Tuning a minibinder against Spore-associated protein A

The target is Spore-associated protein A, from Actinomycetes.

Target sequence: MIDSAALTAGGTRRGRVYLLYNAGNGYNCVVTLKDTDVGRATTVSAYLEVQGKARSIDSGAFEYYAGPVRASAAGACVKWGGAVAGASYGSPFEHCG

Starting binder: MSLKEILKELKSEDNKKYSIARSAFIAFLIKYGFESPKEIYKEHFKNKSIKERKKKLEEAFKKNGIDFNFSDKEVEEVFKIIEKR

Predicted starting complex, target first:
């Protein structure tokens, strides 16, 4: 399963954050891709939180993307999200299963 | 939204310079079980010719339902992005 959200500020899409799932190994993964300032180091972040566990975060001044942030979440809900240049998305706990 | 739909969306973005590389990056992470780009590069691509890298990228796309032939320039851009973050 794959989910995503646009990271928009002021009517401009600054990037997109993706939640990826691999049925072969049961891992979830979050990656944030930049759509502005691509190739220039600017702040971008991705996070993944498995319910009942500490949130994993990758954040920094990166040229292209943040992540992958990965975790196994079998039988648990996840919260995921990311940010680019003042635009952010954060999910509720979802994809429980 | 399926991976195929996401890869098509990335390929159709106005930032076309990076769209193919970004699509390849997503297919790459899925193929190699979401390992870090550094470990994927080290284990599967370091010391491989551009022809070998191209074939592996095309296989990753094909596994996700996308037939695409990479140019040498496109392959180089994929690995530039993977290595730099």
């Amino acid at each position: 399963m794959i989910d995503s959200a646009a990271l928009t500020a002021g009517g401009t899409r600054r990037g997109r954050v993706y939640l990826l799932y691999n049925a072969g190994n049961g891992y979830n993964c979050v990656v944030t891709l930049k759509d502005t300032d691509v190739g220039r180091a600017t702040t971008v972040s991705a996070y993944l939180e498995v319910q009942g566990k500490a949130r994993s975060i990758d954040s920094g001044a990166f040229e292209y993307y943040a992540g992958p942030v990965r975790a196994s979440a079998a039988g648990a809900c996840v919260k995921w999200g990311g940010a680019v240049a003042g635009a952010s998305y954060g999910s509720p706990f979802e994809h429980c299963g | 939204m399926s991976l195929k739909e996401i890869l098509k969306e990335l390929k159709s973005e106005d930032n076309k310079k990076y769209s193919i590389a970004r699509s390849a990056f997503i297919a790459f992470l899925i193929k190699y079980g979401f390992e870090s780009p550094k470990e994927i590069y080290k284990e599967h691509f370091k010391n491989k010719s551009i022809k070998e890298r191209k074939k592996k990228l095309e296989e990753a796309f094909k596994k996700n339902g996308i037939d695409f032939n990479f140019s040498d320039k496109e392959v180089e851009e994929v690995f530039k992005i993977i290595e730099k973050r």

All structures and outcomes here come from computation, and none has been measured in the lab.

1. What happens when the binder takes Tyr18Phe and Phe34Glu together? Its Tyr18 rests against the target's Val38 and Tyr64, while Phe34, on a loop, nestles among target residues Leu20, Tyr21, Asn22, Tyr27, Asn28, Cys29 and Arg70. The mutant is predicted to impair binding, so the starting design remains the incumbent, the best so far. No reliable docked arrangement emerges. Putting a charge where a ring was enclosed seems the likelier culprit, though the lost tyrosine hydroxyl could also matter.

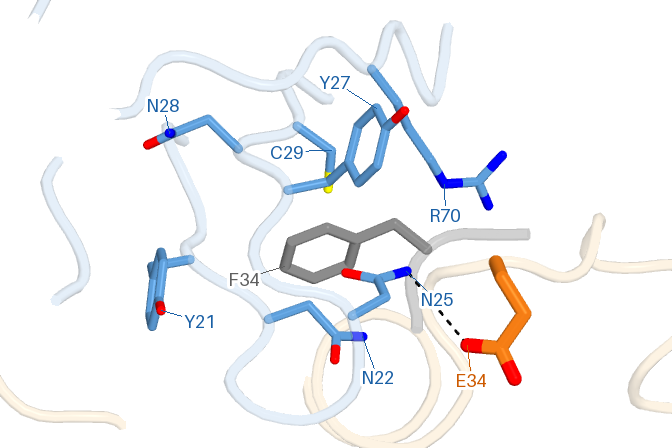
Phe34Glu near the target's Tyr21, Asn22, Tyr27 and Cys29, with the old side chain gray, the new one orange and target residues blue. Dashes in these pictures mark polar contacts in a single prediction; the description keeps to bonds found in a majority of the models.

2. How does Met1Lys fare at the start of the binder? Met1 only grazes the target's Ile2 and Ser4. Predicted binding is essentially unchanged, and the incumbent stays. The lysine brings positive charge close to the target's Arg16, which loses its salt bridge to the binder's Glu9. That bridge appears to be worth little.

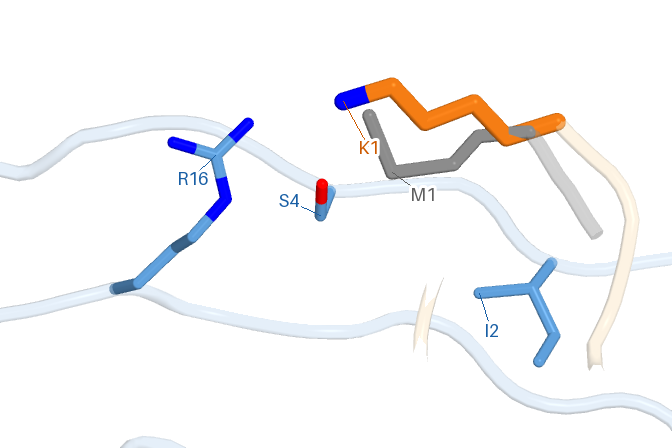
Met1Lys beside the target's Ile2, Ser4 and Arg16.

3. What about Gly33His with Ile81Gln? The binder's Gly33 makes a backbone hydrogen bond to the target's Arg70, and Ile81, in helix 5, leans on the target's Tyr64 and Tyr65. The pair is predicted to leave binding about where it was, and neither swap is kept. The binder shifts, with His33 making backbone hydrogen bonds to the target's Asn22 and Asn25. Gln81 keeps both tyrosines and hydrogen-bonds to the target's Glu63. These gains may be offset by lost packing against the target's Ile2, Tyr27 and Leu33.

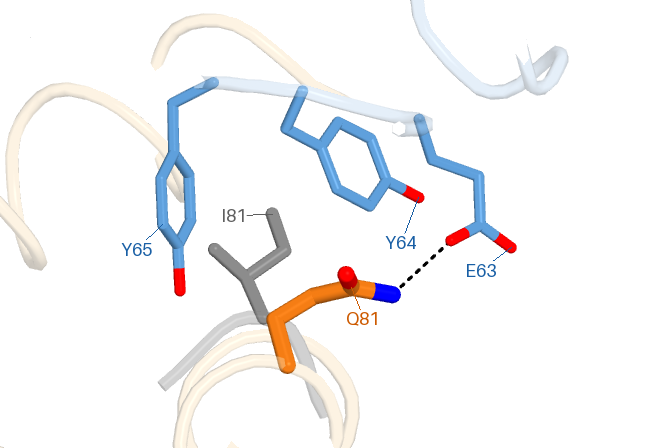
Ile81Gln with the target's Glu63, Tyr64 and Tyr65, the old binder laid onto the new pose.

4. Does side-chain branching matter in Ile6Leu plus Ile26Leu? The binder's Ile6, in helix 1, touches the target's Ile2 and Tyr18, and Ile26, in helix 2, meets the target's Leu33. No real change in binding is predicted, so the incumbent holds. Leu6 keeps the same partners, and Leu26 reaches the target's Tyr18 as well as Leu33. Leucine has the size and greasiness of isoleucine, which probably lets it do the same job.

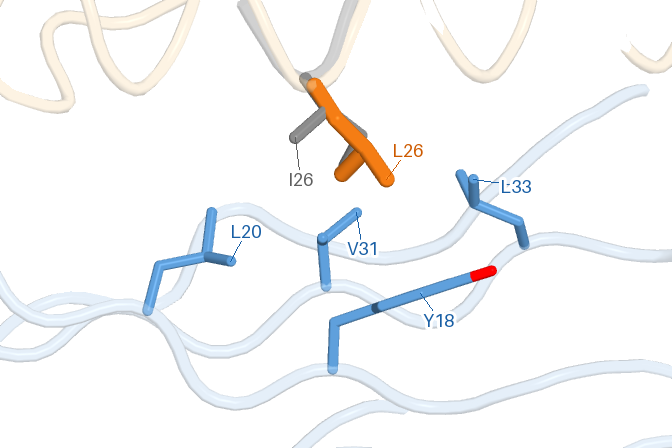
Ile26Leu among the target's Tyr18, Leu20, Val31 and Leu33.

5. What comes of pairing Phe34Gln with Arg85Tyr? The binder's Phe34 occupies the pocket around the target's Tyr21 and Tyr27. Arg85, at the binder's tail, forms a salt bridge with the target's Asp58, lies against Phe62 and Tyr65, and pairs its backbone with those of Glu63 and Tyr64. These swaps are predicted to impair binding and are dropped. The model finds no convincing placement for the mutant. Again a polar replacement for Phe34 accompanies a setback, but the change at the tail could share the blame.

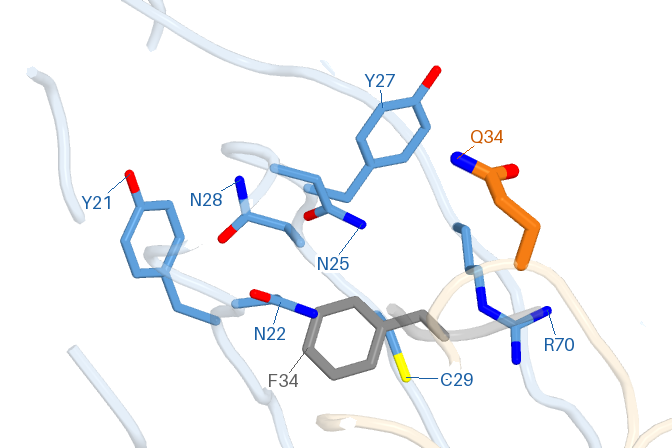
Phe34Gln near the target's Tyr21, Asn22, Tyr27 and Cys29.

6. How does the trio Phe25Trp, Ser36Tyr and Arg85Gln compare? The binder's Phe25 spans the target's Val31, Leu33 and Tyr65, Ser36 brushes the target's Pro68, and Arg85 holds the bridge to Asp58. Binding is predicted to stay much the same, and the incumbent is retained. Trp25 keeps only Tyr65, while Tyr36 settles against Pro68. Gln85 gives up the salt bridge but still lies along the target's Phe62, Tyr64 and Tyr65, hydrogen-bonding to the tyrosines' backbone. A long polar side chain may therefore suffice here, unless the other swaps mask a loss.

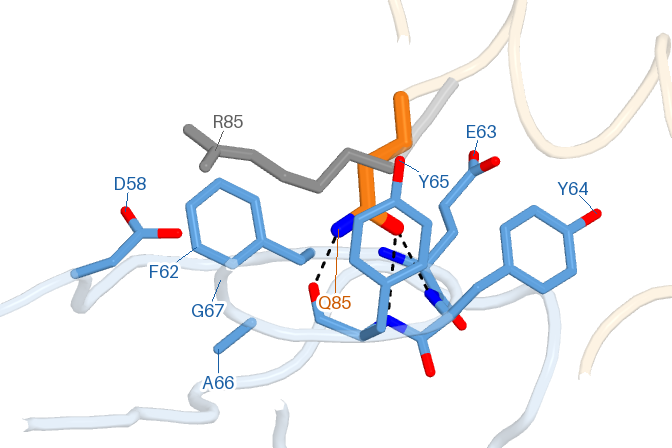
Arg85Gln alongside the target's Asp58 and residues Phe62 to Gly67.

7. What does Lys16Arg do? The binder's Lys16 sits in helix 2 with no lasting contact to the target. The swap is predicted to improve binding, and this mutant becomes the incumbent. The arginine finds no consistent partner on the target either, so the contacts do not explain the gain.

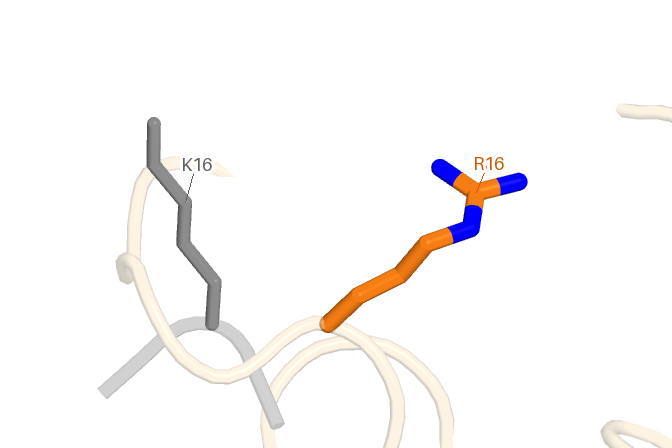
Lys16Arg, with the old binder laid onto the new pose and no target residue close enough to draw.

8. What follows from Met1Gln and Arg22Gly? The binder's Met1 skims the target's Ile2, Ser4 and Arg16. Arg22, in helix 2, touches the target's Leu33 and forms a salt bridge with Asp35, but also sits near the target's positively charged Arg13. Together the swaps are predicted to improve binding, and both are carried forward. Gln1 hydrogen-bonds to the target's Ser4, while Gly22 hardly reaches Leu33. The binder's Ile26 moves from Leu33 to the target's Tyr18 and Leu20. The new bond, the repacking or relief from charge repulsion could each contribute.

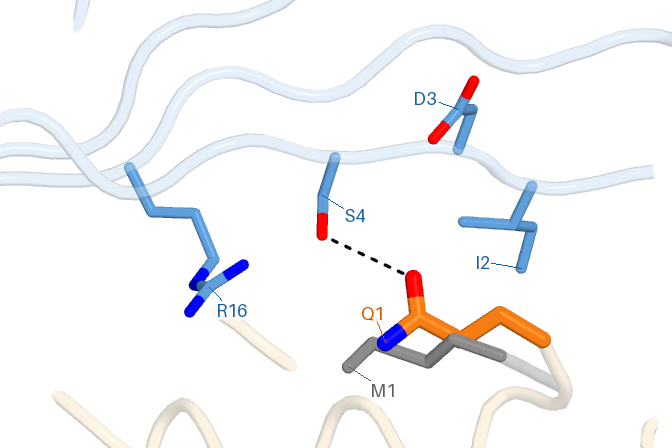
Met1Gln beside the target's Ile2, Asp3, Ser4 and Arg16.

9. What is the effect of two valines, Ile26Val and Arg85Val? The binder's Ile26 now sits against the target's Tyr18 and Leu20, and Arg85 still engages Asp58 and the Phe62 to Tyr65 stretch. This mutant is predicted to impair binding severely and is discarded. Its position on the target is too uncertain to read contacts from. Both side chains get shorter, and valine at 85 has neither the reach nor the polar tip of arginine or glutamine, though the two effects cannot be separated.

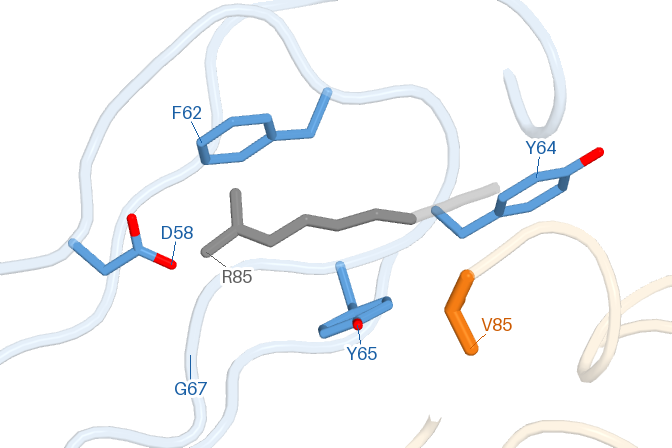
Arg85Val near the target's Asp58, Phe62, Tyr64, Tyr65 and Gly67.

10. Where do Phe25Ile, Lys63Glu and Glu76Lys lead? The binder's Phe25 contacts the target's Val31, Leu33 and Tyr65, whereas its Lys63 and Glu76, in helices 4 and 5, have no regular target partners. The combination is predicted to improve binding, and all three join the incumbent. Ile25 retains only Tyr65, the reversed charges stay clear of the target, and the binder's Ser36 closes in on the target's Pro68. A smaller residue at 25 might let the binder seat differently, but the contacts offer no clear explanation.

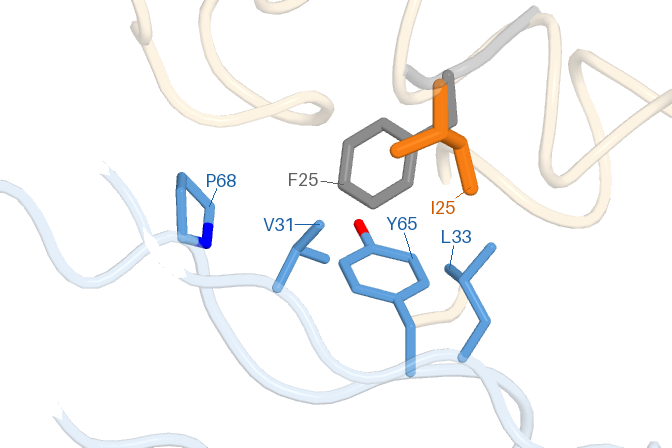
Phe25Ile with the target's Val31, Leu33, Tyr65 and Pro68.

11. How does Ile6Leu behave on its own? The binder's Ile6 still lies against the target's Ile2 and Tyr18. The predicted effect on binding is negligible, and the swap is not kept. Leucine touches the same residues, suggesting that this patch accepts either hydrophobic shape.

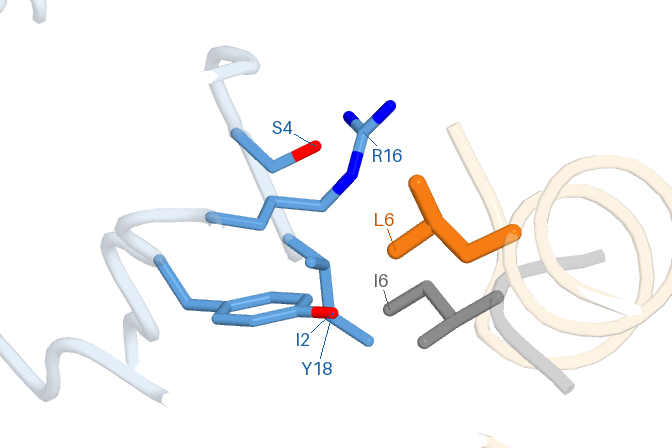
Ile6Leu near the target's Ile2, Ser4, Arg16 and Tyr18.

12. What does the target make of Leu29Gln? The binder's Leu29, in helix 2, fits against the target's Leu20, Val31 and Pro68. Glutamine is predicted to impair binding, so leucine stays. Gln29 keeps Leu20 and Pro68 but trades Val31 for Cys29, and the binder's Ser36 loses its hold on Pro68. An amide among these nonpolar side chains probably sheds water without gaining hydrogen bonds in return. As a lone swap, this is good evidence that the site prefers a hydrophobic residue.

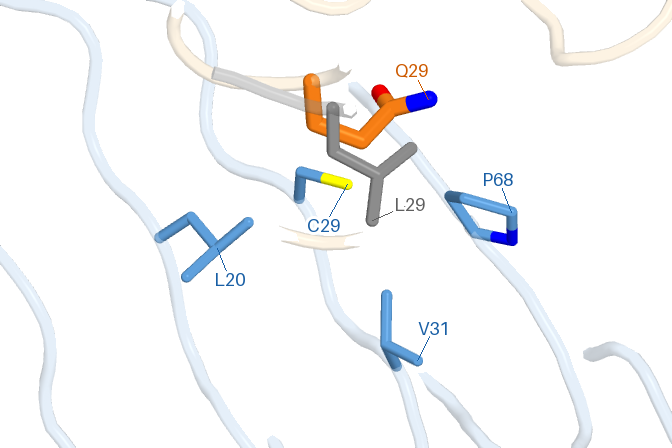
Leu29Gln among the target's Leu20, Cys29, Val31 and Pro68.

13. What changes with Tyr18Trp? The binder's Tyr18, in helix 2, touches the target's Val38 and Tyr64. Predicted binding holds roughly steady, leaving the incumbent in place. Tryptophan keeps those partners, adds the target's Leu33 and hydrogen-bonds to the backbone of the target's Lys34. There seems to be room for a larger ring, but extra contacts do not automatically make a better design.

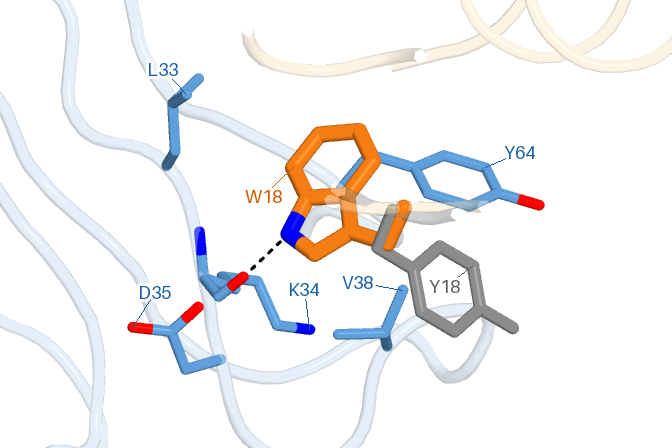
Tyr18Trp with the target's Leu33, Lys34, Asp35, Val38 and Tyr64.

14. How about Ser23Leu? The binder's Ser23, in helix 2, makes no persistent contact with the target. This swap is predicted to improve binding and gives a new incumbent. Leu23 only lightly meets the target's Tyr18 and Leu33, but helix 1 adjusts: the binder's Ile6 exchanges the target's Ile2 for Arg16, and Leu10 reaches the target's Arg13. Leucine favors helices more than serine does, so it may steady helix 2 while extending the hydrophobic face.

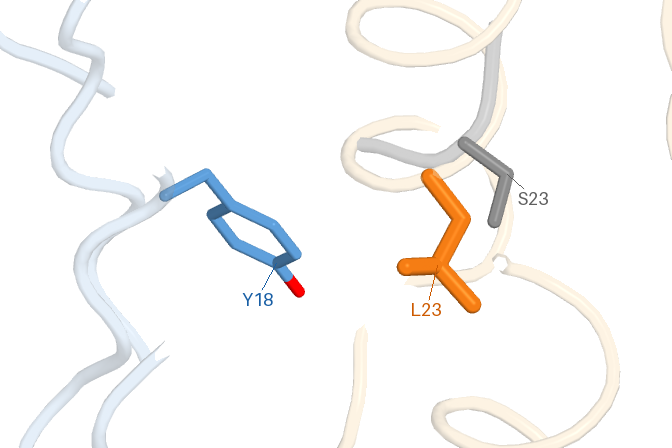
Ser23Leu beside the target's Tyr18.

15. What results from Gln1Glu, Leu3Ile and Pro37Glu? The binder's Gln1 hydrogen-bonds to the target's Ser4 and the backbone of Ile2, and Leu3 grazes the target's Ile2 and Tyr18. Pro37, in helix 3, rests on the target's Tyr65 and Pro68. The set is predicted to impair binding sharply, and none of it survives. Glu1 loses the hydrogen bonds and sits near the target's Asp3, another negative charge. Ile3 contacts Ile2, while Glu37 keeps Pro68 but lets go of Tyr65. The two new acids are the likeliest causes, although neither is tested alone.

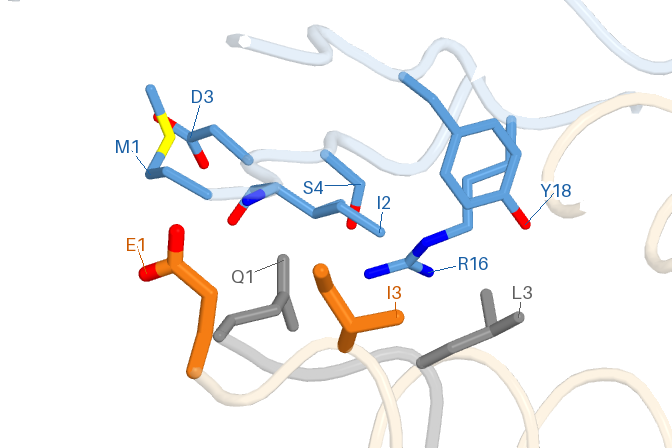
Gln1Glu and Leu3Ile near the target's Met1 to Ser4, Arg16 and Tyr18.

16. How does Lys84Phe play out near the tail? The binder's Lys84 lies along the target's Glu63 and Tyr64. The swap is predicted neither to improve nor to impair binding appreciably, so lysine remains. Phe84 touches Tyr64 alone. Its ring presumably stands in for the carbon chain of lysine without adding much.

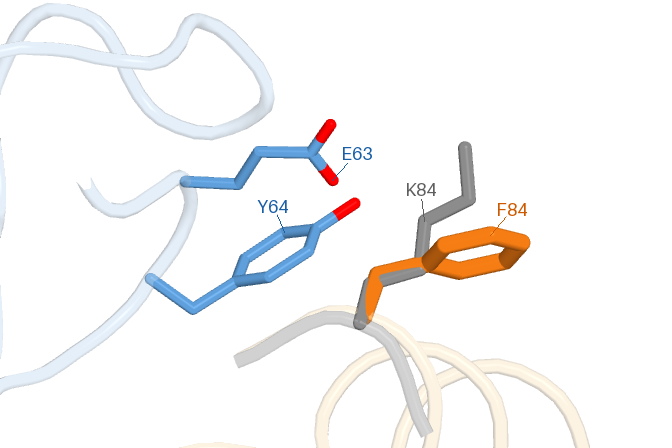
Lys84Phe next to the target's Glu63 and Tyr64.

17. What happens when Ile6Leu comes with Ile30Leu? The binder's Ile6 now contacts the target's Arg16 and Tyr18, and Ile30, in helix 2, touches the target's Ile2 and Leu20. The pair is predicted to improve binding, and both enter the incumbent. Leu6 keeps the target's Tyr18, and Leu30 keeps both partners. The binder's Leu3 settles onto the target's Ile2, and the binder's Tyr18 gains packing and a hydrogen bond at the target's Lys34, while salt bridges to the target's Arg13 and Arg16 lapse. Ile6Leu was neutral earlier, which hints at Ile30Leu, but the surrounding design has changed since then.

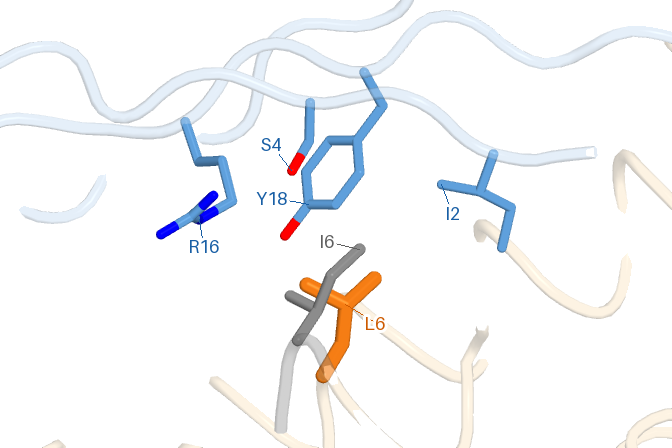
Ile6Leu with the target's Ile2, Ser4, Arg16 and Tyr18.

18. What do Lys80Asn, Lys84Pro and Arg85Glu do together? The binder's Lys80 brushes the target's Tyr64, and Lys84 lies along Glu63 and Tyr64. Arg85 bridges to the target's Asp58, rests on Phe62 and Tyr65, and hydrogen-bonds to the backbone of Glu63 to Tyr65 and Gly67. The mutant is predicted to impair binding greatly and is set aside. Asn80 and Pro84 still reach Tyr64, but Glu85 has no stable contact at all. The target's Asp58 and Glu63 probably repel the new acid, and proline may distort the backbone that paired with the target.

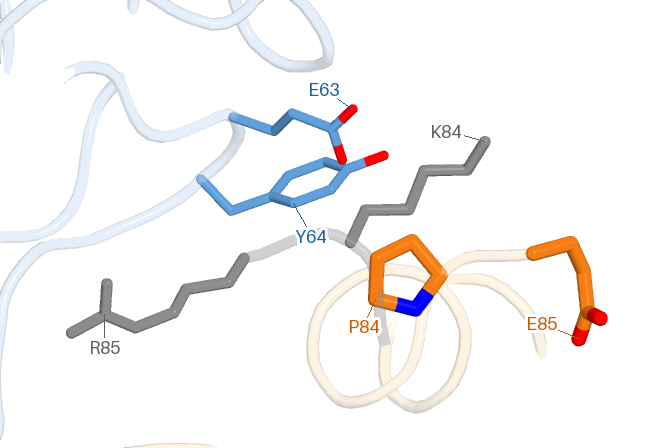
Arg85Glu and Lys84Pro near the target's Glu63 and Tyr64, the old binder laid onto the new pose.

The best design overall is mutant 17, which carries Met1Gln, Ile6Leu, Lys16Arg, Arg22Gly, Ser23Leu, Phe25Ile, Ile30Leu, Lys63Glu and Glu76Lys. It is predicted to bind far better than the starting design, with a confidently modelled interface.

Final binder: QSLKELLKELKSEDNRKYSIAGLAIIAFLLKYGFESPKEIYKEHFKNKSIKERKKKLEEAFKENGIDFNFSDKEVKEVFKIIEKR

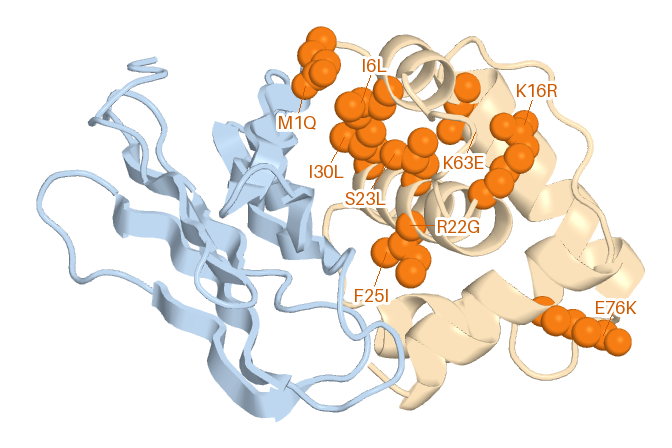
The final complex, with the target pale blue, the binder pale orange and side chains that differ from the start as orange spheres.

So what does this target want? The predictions favor a hydrophobic face over its strands, with the binder's Leu3, Leu6, Ile26, Leu29 and Leu30 covering the target's Ile2, Tyr18, Leu20, Val31 and Leu33, and Leu23 at the edge. They also favor keeping the binder's Phe34 in the pocket around the target's Tyr21 and Tyr27. At the target's Tyr64, Tyr65 and Pro68, the binder's Tyr18, Pro37 and Ile81 supply the packing, and tryptophan serves about equally at position 18.

At the binder's ends, the predictions favor a neutral hydrogen-bonding residue at position 1 and a long side chain with a polar tip at 85, arginine or perhaps glutamine. Salt bridges to the target's Arg13 and Arg16 look dispensable. The clearest thing to avoid is a polar residue such as glutamine at binder position 29. Polar residues at 34, acids at 1, 37 or 85, valine at 26 or 85, tyrosine at 85 and proline at 84 also look risky, though each appears only alongside other swaps.